Researcher: A phenylalanine juts from one helix of our target, a glycosyltransferase family 2 protein from a Poribacteria bacterium, and a 72-residue minibinder closes around it.

The target is: MIPVDVLTVLGPGRTIREPVLSALKNQGDVALEHYVIKGPLRLPREGRFDAIVRARNRAKQLGTAHYAMFLDDDIVLPPRGIEKLVLALIFNPRYAAIGIDYQGLAQPSSWAVHVAMRAVLFIRPILERIHFRTEPGTCECLCCCEDIRRMGYCIDYLPGLRAEHLKWL

The binder starts as: MNIYDQVKVAVVASSSLEDLIARIKEAYDGLPEEEKKAYKKEKKSRYENTKPDNPGKRYQKKVLKAFVDKIN

Here is the predicted structure of the unmutated complex.
């Protein structure tokens, strides 16, 4: 079984939705350790992304597995989703990370500008070299994608693999 | 379509590790010789000595060995 750390940052007052937890039981030949942290409240004079940046930088330090996945509390993964992400990273050594699309927008292309951190698997040696950050008008996900590409690595979605984003529950 | 895009498609379509390896071998066999060498070299280098041995690195090596054995 492949050890994978699953990292979930919860916003204030949120809990992980039950369908998310149920889906994690069907991820294939993986041994998951699930780390859940509450995201900090925004500090005075902070911008809208600063709290999530601190939370992601804290979360990336949790666990010791070679593979680490950020997974939000409202993303229902497809069967074998995590196993497929690991296999894609193993056979694609240029990739630092690979994400699962959850709105059907992914293309079979290496030019995805923005891979959201709601469902993304990293190779931990590379994740350790990343510092999450934000810039005015720019979310931490886009900054991360830019920094990965500046390091000479790729990041993209798996084409045709889709997760469910729970909006109503 | 480059090998990395073909690998991603193969992963999604595959029903097993054996099926995946066969699909990736087919894509690999169709590459120009320079691209074959580059792909093999990149798989060896990136993470080999950065951390103490762990189960994830052992699994990665096992899977890649199965692929290398298949293409030889």
């Amino acid at each position: 079984m492949i050890p994978v750390d699953v990292l979930t940052v919860l916003g204030p007052g949120r809990t992980i939705r039950e369908p998310v937890l149920s889906a994690l039981k069907n991820q294939g030949d993986v041994a998951l350790e699930h780390y859940v942290i509450k995201g900090p409240l925004r500090l005075p004079r902070e911008g809208r992304f600063d709290a999530i940046v601190r939370a992601r930088n804290r979360a990336k330090q949790l666990g010791t597995a070679h593979y680490a996945m950020f997974l939000d509390d409202d993303i229902v993964l497809p069967p074998r989703g995590i196993e497929k992400l690991v296999l894609a990273l193993i056979f694609n050594p240029r990739y630092a990370a690979i994400g699962i699309d959850y709105q059907g927008l992914a293309q079979p292309s290496s030019w995805a500008v923005h891979v959201a951190m709601r469902a993304v698997l990293f190779i931990r040696p590379i994740l350790e070299r990343i510092h999450f950050r934000t810039e005015p008008g720019t979310c931490e996900c886009l900054c991360c994608c830019e920094d990965i590409r500046r390091m000479g690595y790729c990041i993209d979605y798996l084409p045709g693999l889709r997760a469910e984003h729970l909006k109503w529950l | 379509m480059n090998i990395y895009d073909q690998v991603k498609v193969a992963v999604v379509a595959s029903s097993s590790l054996e099926d995946l390896i066969a699909r990736i071998k087919e894509a690999y066999d169709g590459l120009p010789e320079e691209e074959k060498k580059a792909y093999k070299k990149e798989k060896k280098s990136r993470y080999e000595n950065t951390k103490p041995d762990n189960p994830g690195k052992r699994y990665q090596k096992k899977v890649l060995k199965a692929f290398v054995d298949k293409i030889n």

Modeller: That is target Phe91, which forms a hydrophobic patch with Leu87, Ala88 and Ile90. All four binder helices reach this patch or the loops and strands nearby. Every structure and outcome here comes from computation, not experiment.

Researcher: Does Leu20Lys + Gln60Glu in the binder leave binding unchanged?

Modeller: No, predicted binding drops sharply. Binder Leu20 rests against target Leu87 and Phe91, while binder Gln60 lies on target Ile90 and hydrogen-bonds to target Tyr67. The variant cannot be placed reliably, so its contacts are unknown. Burying charges against hydrophobic side chains is a plausible cost. The starting design remains the current lead.

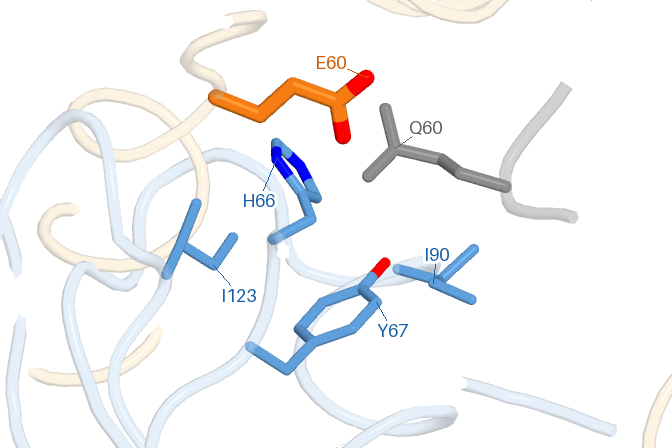
Gln60Glu overlaid on the earlier pose near target His66, Tyr67 and Ile90, with the old side chain gray, the new one orange and target residues blue. In every panel, a dashed line is a polar contact in that particular model; only those that persist from model to model count as bonds in the text.

Researcher: Does Tyr4Gln + Asp5Glu compromise recognition of the target?

Modeller: No, predicted recognition improves. In the binder's first helix, Tyr4 touches target Asn92 and Arg94, with a backbone hydrogen bond to the former; Gln4 only grazes Asn92. Binder Glu5 keeps a negative charge near target Asp156. Those changes hardly explain a gain, but elsewhere binder Val12 reaches target Leu161, binder Val63 reaches target Leu87, and binder Arg46 bonds to the backbone of target Ile90. The binder may sit more snugly. Both edits enter the current lead.

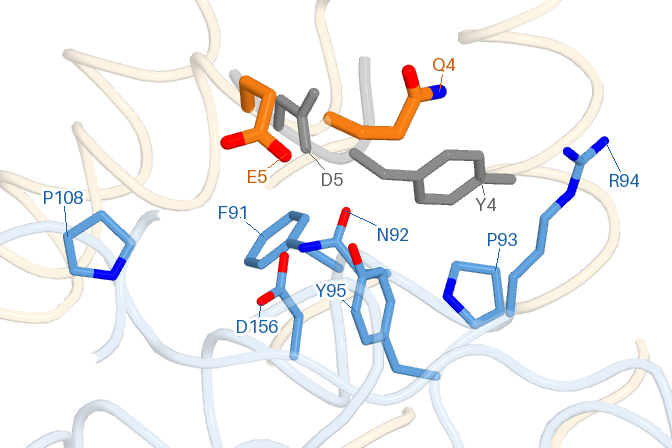
Tyr4Gln and Asp5Glu beside target Asn92, Arg94 and Asp156.

Researcher: Relative to the current lead, would Lys8Gln + Gln60Lys be expected to raise or lower binding?

Modeller: Lower it, most likely by a lot. Binder Gln8 keeps the hydrogen bond to target Tyr95 but loses the lysine's salt bridge with target Asp156. Binder Lys60 still lies against target Ile90, now bringing a charge there. Binder Lys43 and Arg46 also lose hydrogen bonds to the target backbone. This pair cannot separate the two edits' effects.

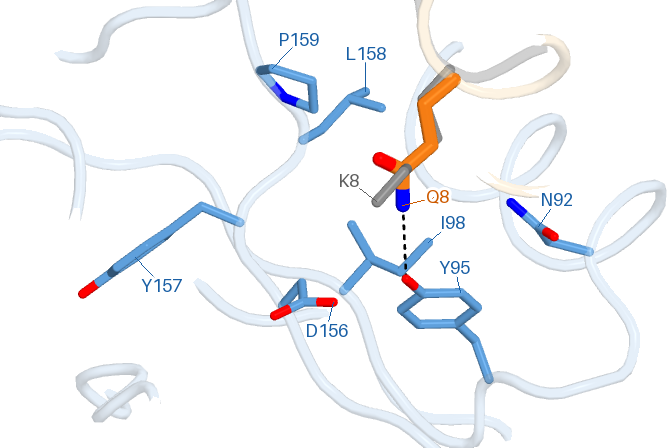
Lys8Gln near target Tyr95, Asp156, Leu158 and Pro159.

Researcher: Tell me whether Val11Phe + Leu20Ile leaves binding better or worse.

Modeller: Far worse in the prediction, with no dependable binding arrangement. Binder Val11 fits against target Lys84 and Ala88, where a phenyl ring may be too large. Isoleucine at binder position 20 stays hydrophobic but branches closer to the backbone, which could alter the fit against target Leu87 and Phe91.

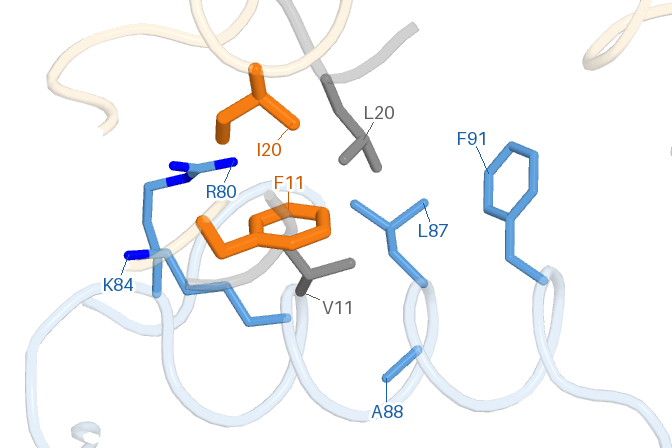
Val11Phe and Leu20Ile overlaid on the earlier pose near target Lys84, Leu87, Ala88 and Phe91.

Researcher: What would you anticipate from Pro55Leu + Gln60Ala?

Modeller: A decline in predicted binding. Both positions, in the binder's fourth helix, keep their partners: Leu55 meets target Pro3, and Ala60 meets target Ile90. However, binder Tyr59 and Val63 lose touch with target Leu87. A shorter side chain or the loss of proline's rigidity might change how this helix sits.

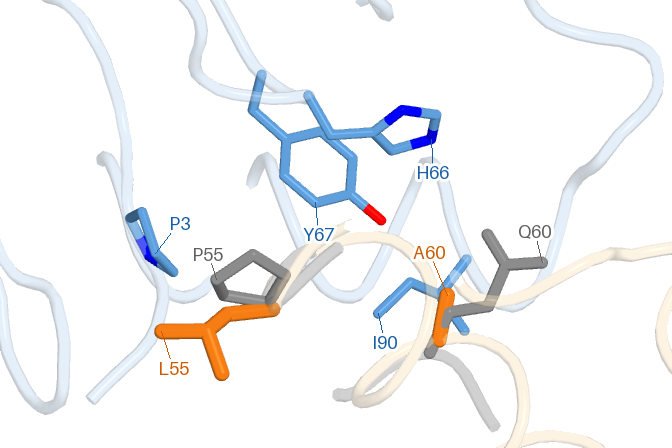
Gln60Ala and Pro55Leu with target Pro3, Tyr67 and Ile90.

Researcher: Sort Glu42Val + Lys57Arg into stronger binder, weaker binder or no change.

Modeller: Weaker binder, as modelled. Locally it looks attractive: binder Val42 settles against target Pro93, which the glutamate only brushes, and binder Arg57 adds a hydrogen bond to target His66. But binder Val12 loses target Leu161, and binder Tyr59 loses target Leu87. Gains at the rim apparently fail to offset losses elsewhere.

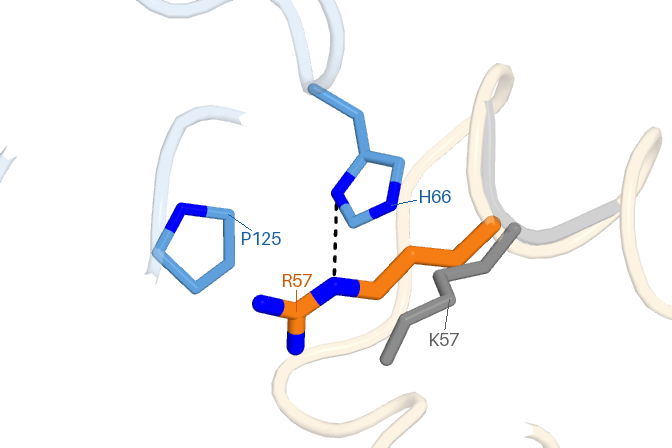
Lys57Arg beside target His66 and Pro125.

Researcher: Does Leu17Phe + Val63Lys leave binding unchanged?

Modeller: No, computed binding goes down. Binder Phe17 covers target Leu87 and Phe91, where the leucine hardly reaches. But binder Val63 touches target Leu87, Ile90 and Phe91 together, and Lys63 holds no lasting contact as the binder repositions. A charged side chain probably suits that hydrophobic centre poorly.

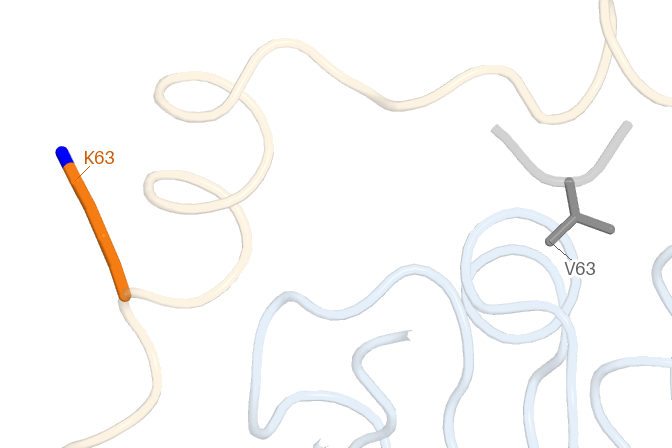
Val63Lys with the old binder overlaid on the new pose and no target residue near enough to draw.

Researcher: Does Leu20Phe + Lys43Arg compromise recognition?

Modeller: Yes, predicted recognition suffers. Binder Phe20 keeps target Leu87 and Phe91 as neighbours. Binder Arg43 moves to target Pro93, giving up the lysine's hydrogen bond to the backbone of target Phe91. Binder Val11 also leaves target Ala88. Both replacements preserve chemical character, so their extra bulk may be the difficulty.

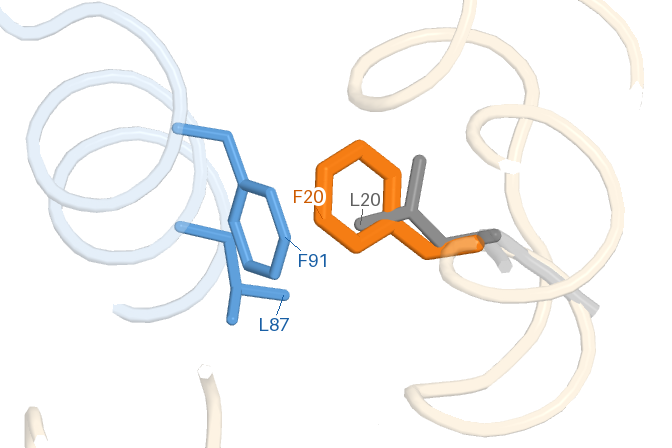
Leu20Phe against target Leu87 and Phe91.

Researcher: Would Lys57Glu + Val63Ile be expected to raise or lower binding?

Modeller: Lower it, most likely. Binder Lys57 lies along target His66, which Glu57 scarcely reaches. Binder Ile63 retains target Ile90 and Phe91 but loses Leu87 despite being larger than valine. Shape may matter here as well as hydrophobicity, though either edit could be responsible.

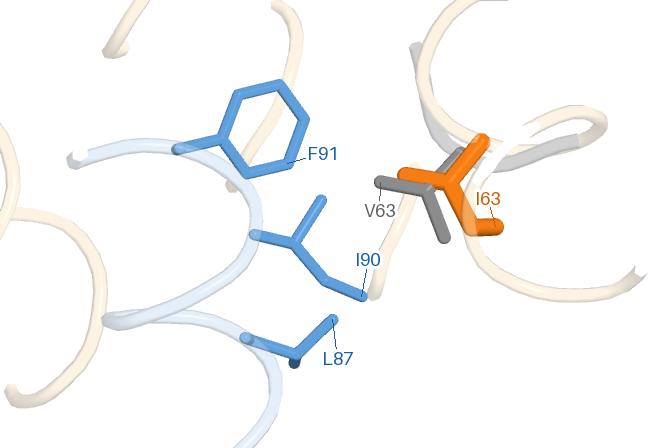
Val63Ile beside target Leu87, Ile90 and Phe91.

Researcher: Is binding better or worse with Tyr39His + Tyr59Ser?

Modeller: Much worse, the prediction says. Binder His39 finds target Pro93, whereas the tyrosine only skims target Phe91. Binder Tyr59 spans target Ile2, Leu87 and Ile90; Ser59 maintains none of these contacts, and the binder sits differently. Serine is presumably too small and polar to replace that broad ring.

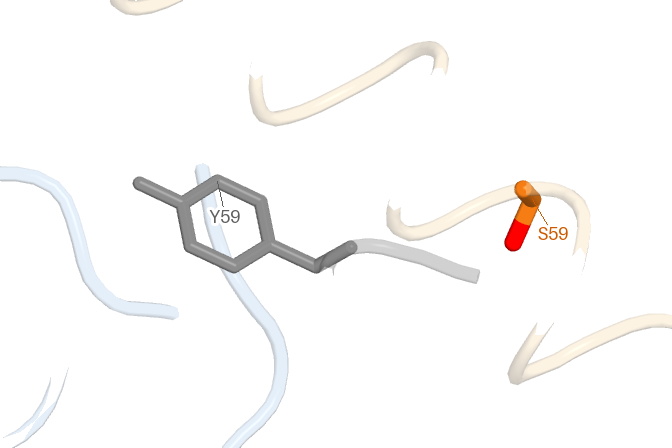
Tyr59Ser with the old binder overlaid on the new pose and no target residue within drawing range.

Researcher: What outcome would you anticipate for Lys8Glu + Leu20Glu?

Modeller: A steep predicted decline. Binder Glu8 loses the hydrogen bond to target Tyr95 and the salt bridge with target Asp156. Binder Glu20 gains a salt bridge with target Arg80, but approaches the like charge of target Glu83 and leaves target Phe91. The new ion pair may be poor compensation for putting a carboxylate on the hydrophobic patch.

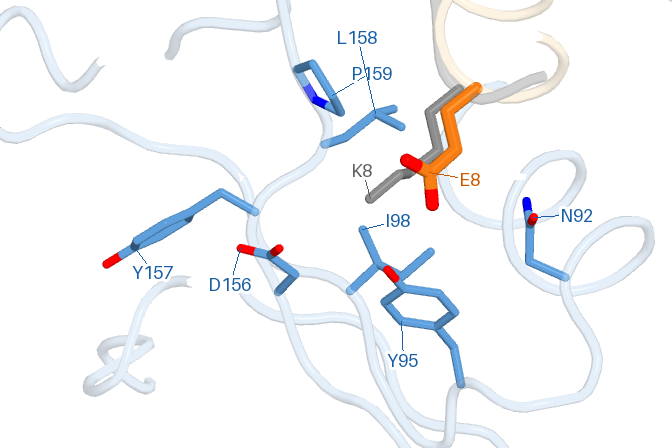
Lys8Glu near target Tyr95, Asp156 and Leu158.

Researcher: Where does Lys8Gln + Arg46Leu belong: stronger, weaker or unchanged?

Modeller: Stronger, by prediction, and it becomes the current lead. Binder Gln8 keeps only target Leu158, shedding the lysine's salt bridge and hydrogen bond. Binder Leu46 gives up arginine's hydrogen bond to the backbone of target Ile90 but stays against target Pro93. Binder Glu5 no longer sits near target Asp156, which may relieve repulsion. Neither edit is isolated, but that salt bridge appears dispensable, making Gln60Lys the likelier problem in the earlier Lys8Gln candidate.

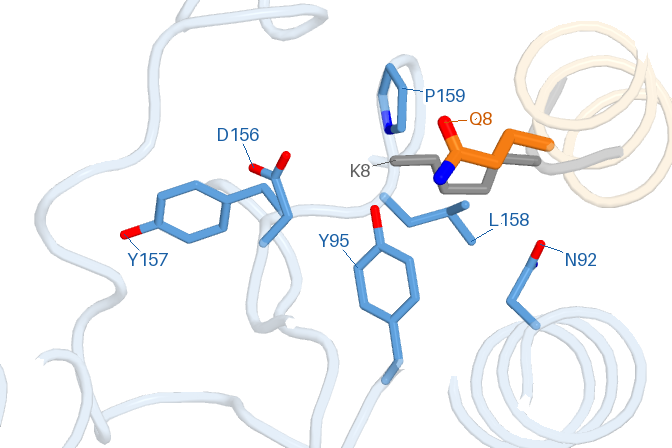
Lys8Gln with target Tyr95, Asp156 and Leu158.

Researcher: Does Val11Leu + Ser16Val leave binding unchanged?

Modeller: No, modelled binding falls. Binder Leu11 keeps target Ala88 but trades Lys84 for Leu87, and neighbouring binder Val12 loses target Leu158. Binder position 16, in a loop, only grazes target Arg80 either way. As with phenylalanine, a larger residue at position 11 may disturb the first helix's fit.

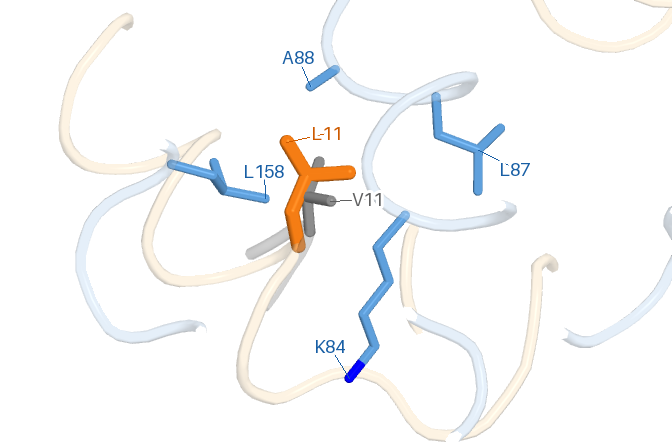
Val11Leu among target Lys84, Leu87, Ala88 and Leu158.

Researcher: Does Ser14Lys + Gln60Glu compromise recognition?

Modeller: Yes, severely in the prediction, and no trustworthy complex emerges. Binder Ser14 makes a backbone hydrogen bond with target Arg80, so lysine could bring like charges together. Glutamate at binder position 60 could again put a charge against target Ile90. Both candidates containing it fare this way, which casts suspicion on it without isolating it.

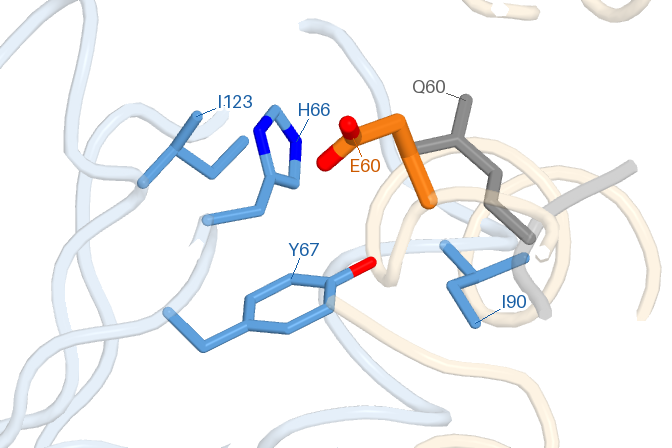
Gln60Glu overlaid on the earlier pose beside target His66, Tyr67 and Ile90.

Researcher: Would you expect Glu42Trp + Leu64Met to raise or lower binding?

Modeller: Lower it substantially, most likely. Binder Glu42 has no persistent partner, while Trp42 reaches target Phe91. Binder Met64 keeps leucine's contact with target Ile90. The binder moves, however, and its Ile24 and Lys43 lose their respective contact and hydrogen bond with target Phe91. The large ring may be displacing established partners.

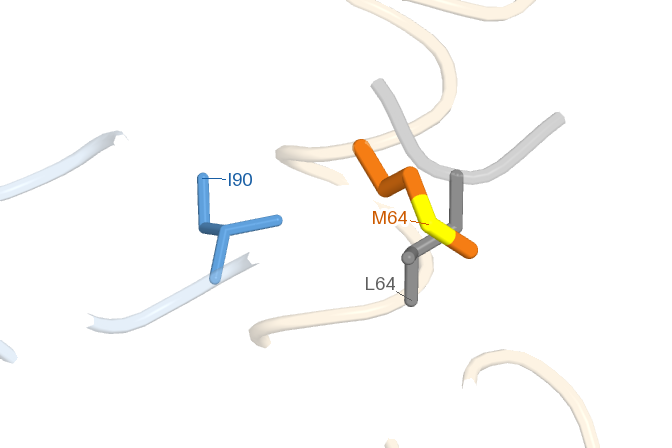
Leu64Met next to target Ile90.

Researcher: Tell me whether Leu46Phe + Phe67Tyr leaves binding better or worse.

Modeller: Far worse, as computed. Binder Phe46 keeps target Pro93 and adds target Ile123. Binder Phe67 rests on target Phe91, but Tyr67 has no stable contact, and the binder adopts a different position. Either the added bulk at 46 or a hydroxyl at the hydrophobic centre could drive that movement.

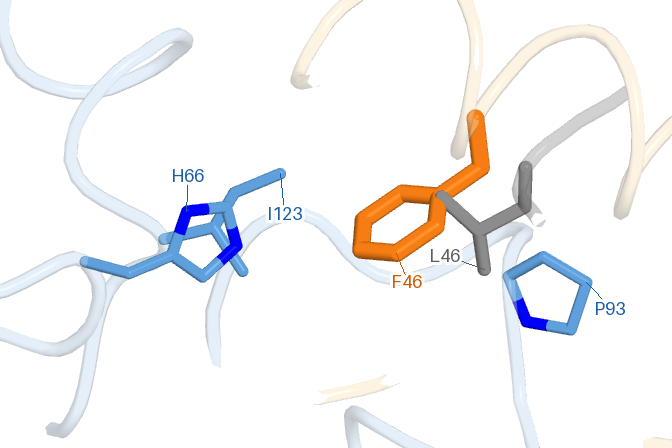
Leu46Phe near target His66, Pro93 and Ile123, with the old binder overlaid on the new pose.

Researcher: What would you anticipate from Gln4Tyr + Leu46Asp?

Modeller: Essentially no predicted change, so the current lead stays. Binder Tyr4 skims target Asn92 and Arg94, losing the hydrogen bond Gln4 makes to Asn92 in the current lead. Binder Asp46 hardly meets target Pro93, while binder Gln60 regains its hydrogen bond to target Tyr67. Unless the effects cancel, neither glutamine at 4 nor leucine at 46 is essential.

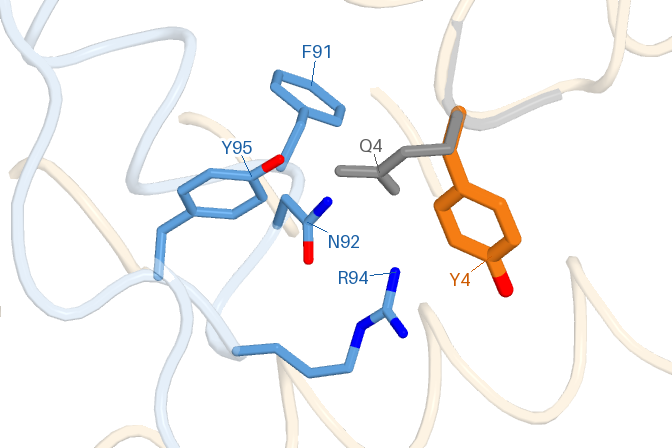
Gln4Tyr beside target Phe91, Asn92, Arg94 and Tyr95.

Researcher: Which design comes out best overall?

Modeller: The one carrying Tyr4Gln + Asp5Glu + Lys8Gln + Arg46Leu. It is predicted to bind far better than the start, with a confidently modelled interface.

Its sequence is: MNIQEQVQVAVVASSSLEDLIARIKEAYDGLPEEEKKAYKKEKKSLYENTKPDNPGKRYQKKVLKAFVDKIN

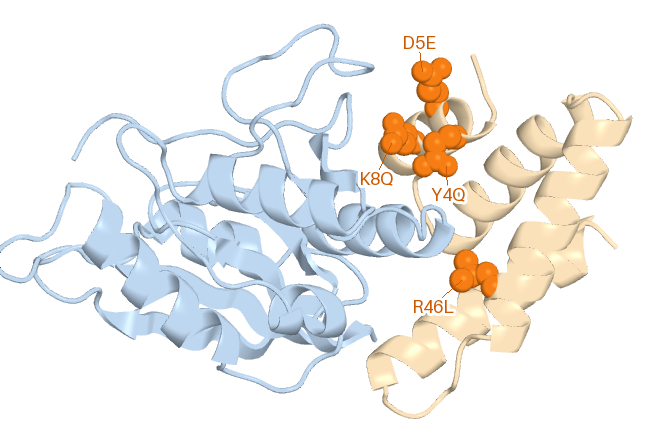
The final complex, with the target pale blue, the binder pale orange and side chains differing from the start as orange spheres.

Researcher: What does this target want from a binder?

Modeller: The predictions favor closely fitted hydrophobic cover over target Leu87, Ile90 and Phe91. On the binder, that means Val63 touching all three, Leu20 on Leu87, Tyr59 and Leu64 on Ile90, and Val7, Ile24 and Phe67 around Phe91. They also favor compact binder Val11 against target Ala88 and neutral binder Gln60 beside target Ile90. Hydrogen bonds involving backbone atoms frame the patch, joining binder Val12, Ser14 and Lys43 to target Lys84, Arg80 and Phe91 respectively.

The gains come from the rim, where binder positions 4, 5, 8 and 46 allow some variation, and uncharged residues at 8 and 46 do well together. Since the edits come in pairs, individual preferences remain inferences. The predictions argue against charges at binder positions 20, 60 and 63, extra bulk at 11, losing the ring at 59, and adding contacts that unsettle the fit around target Phe91.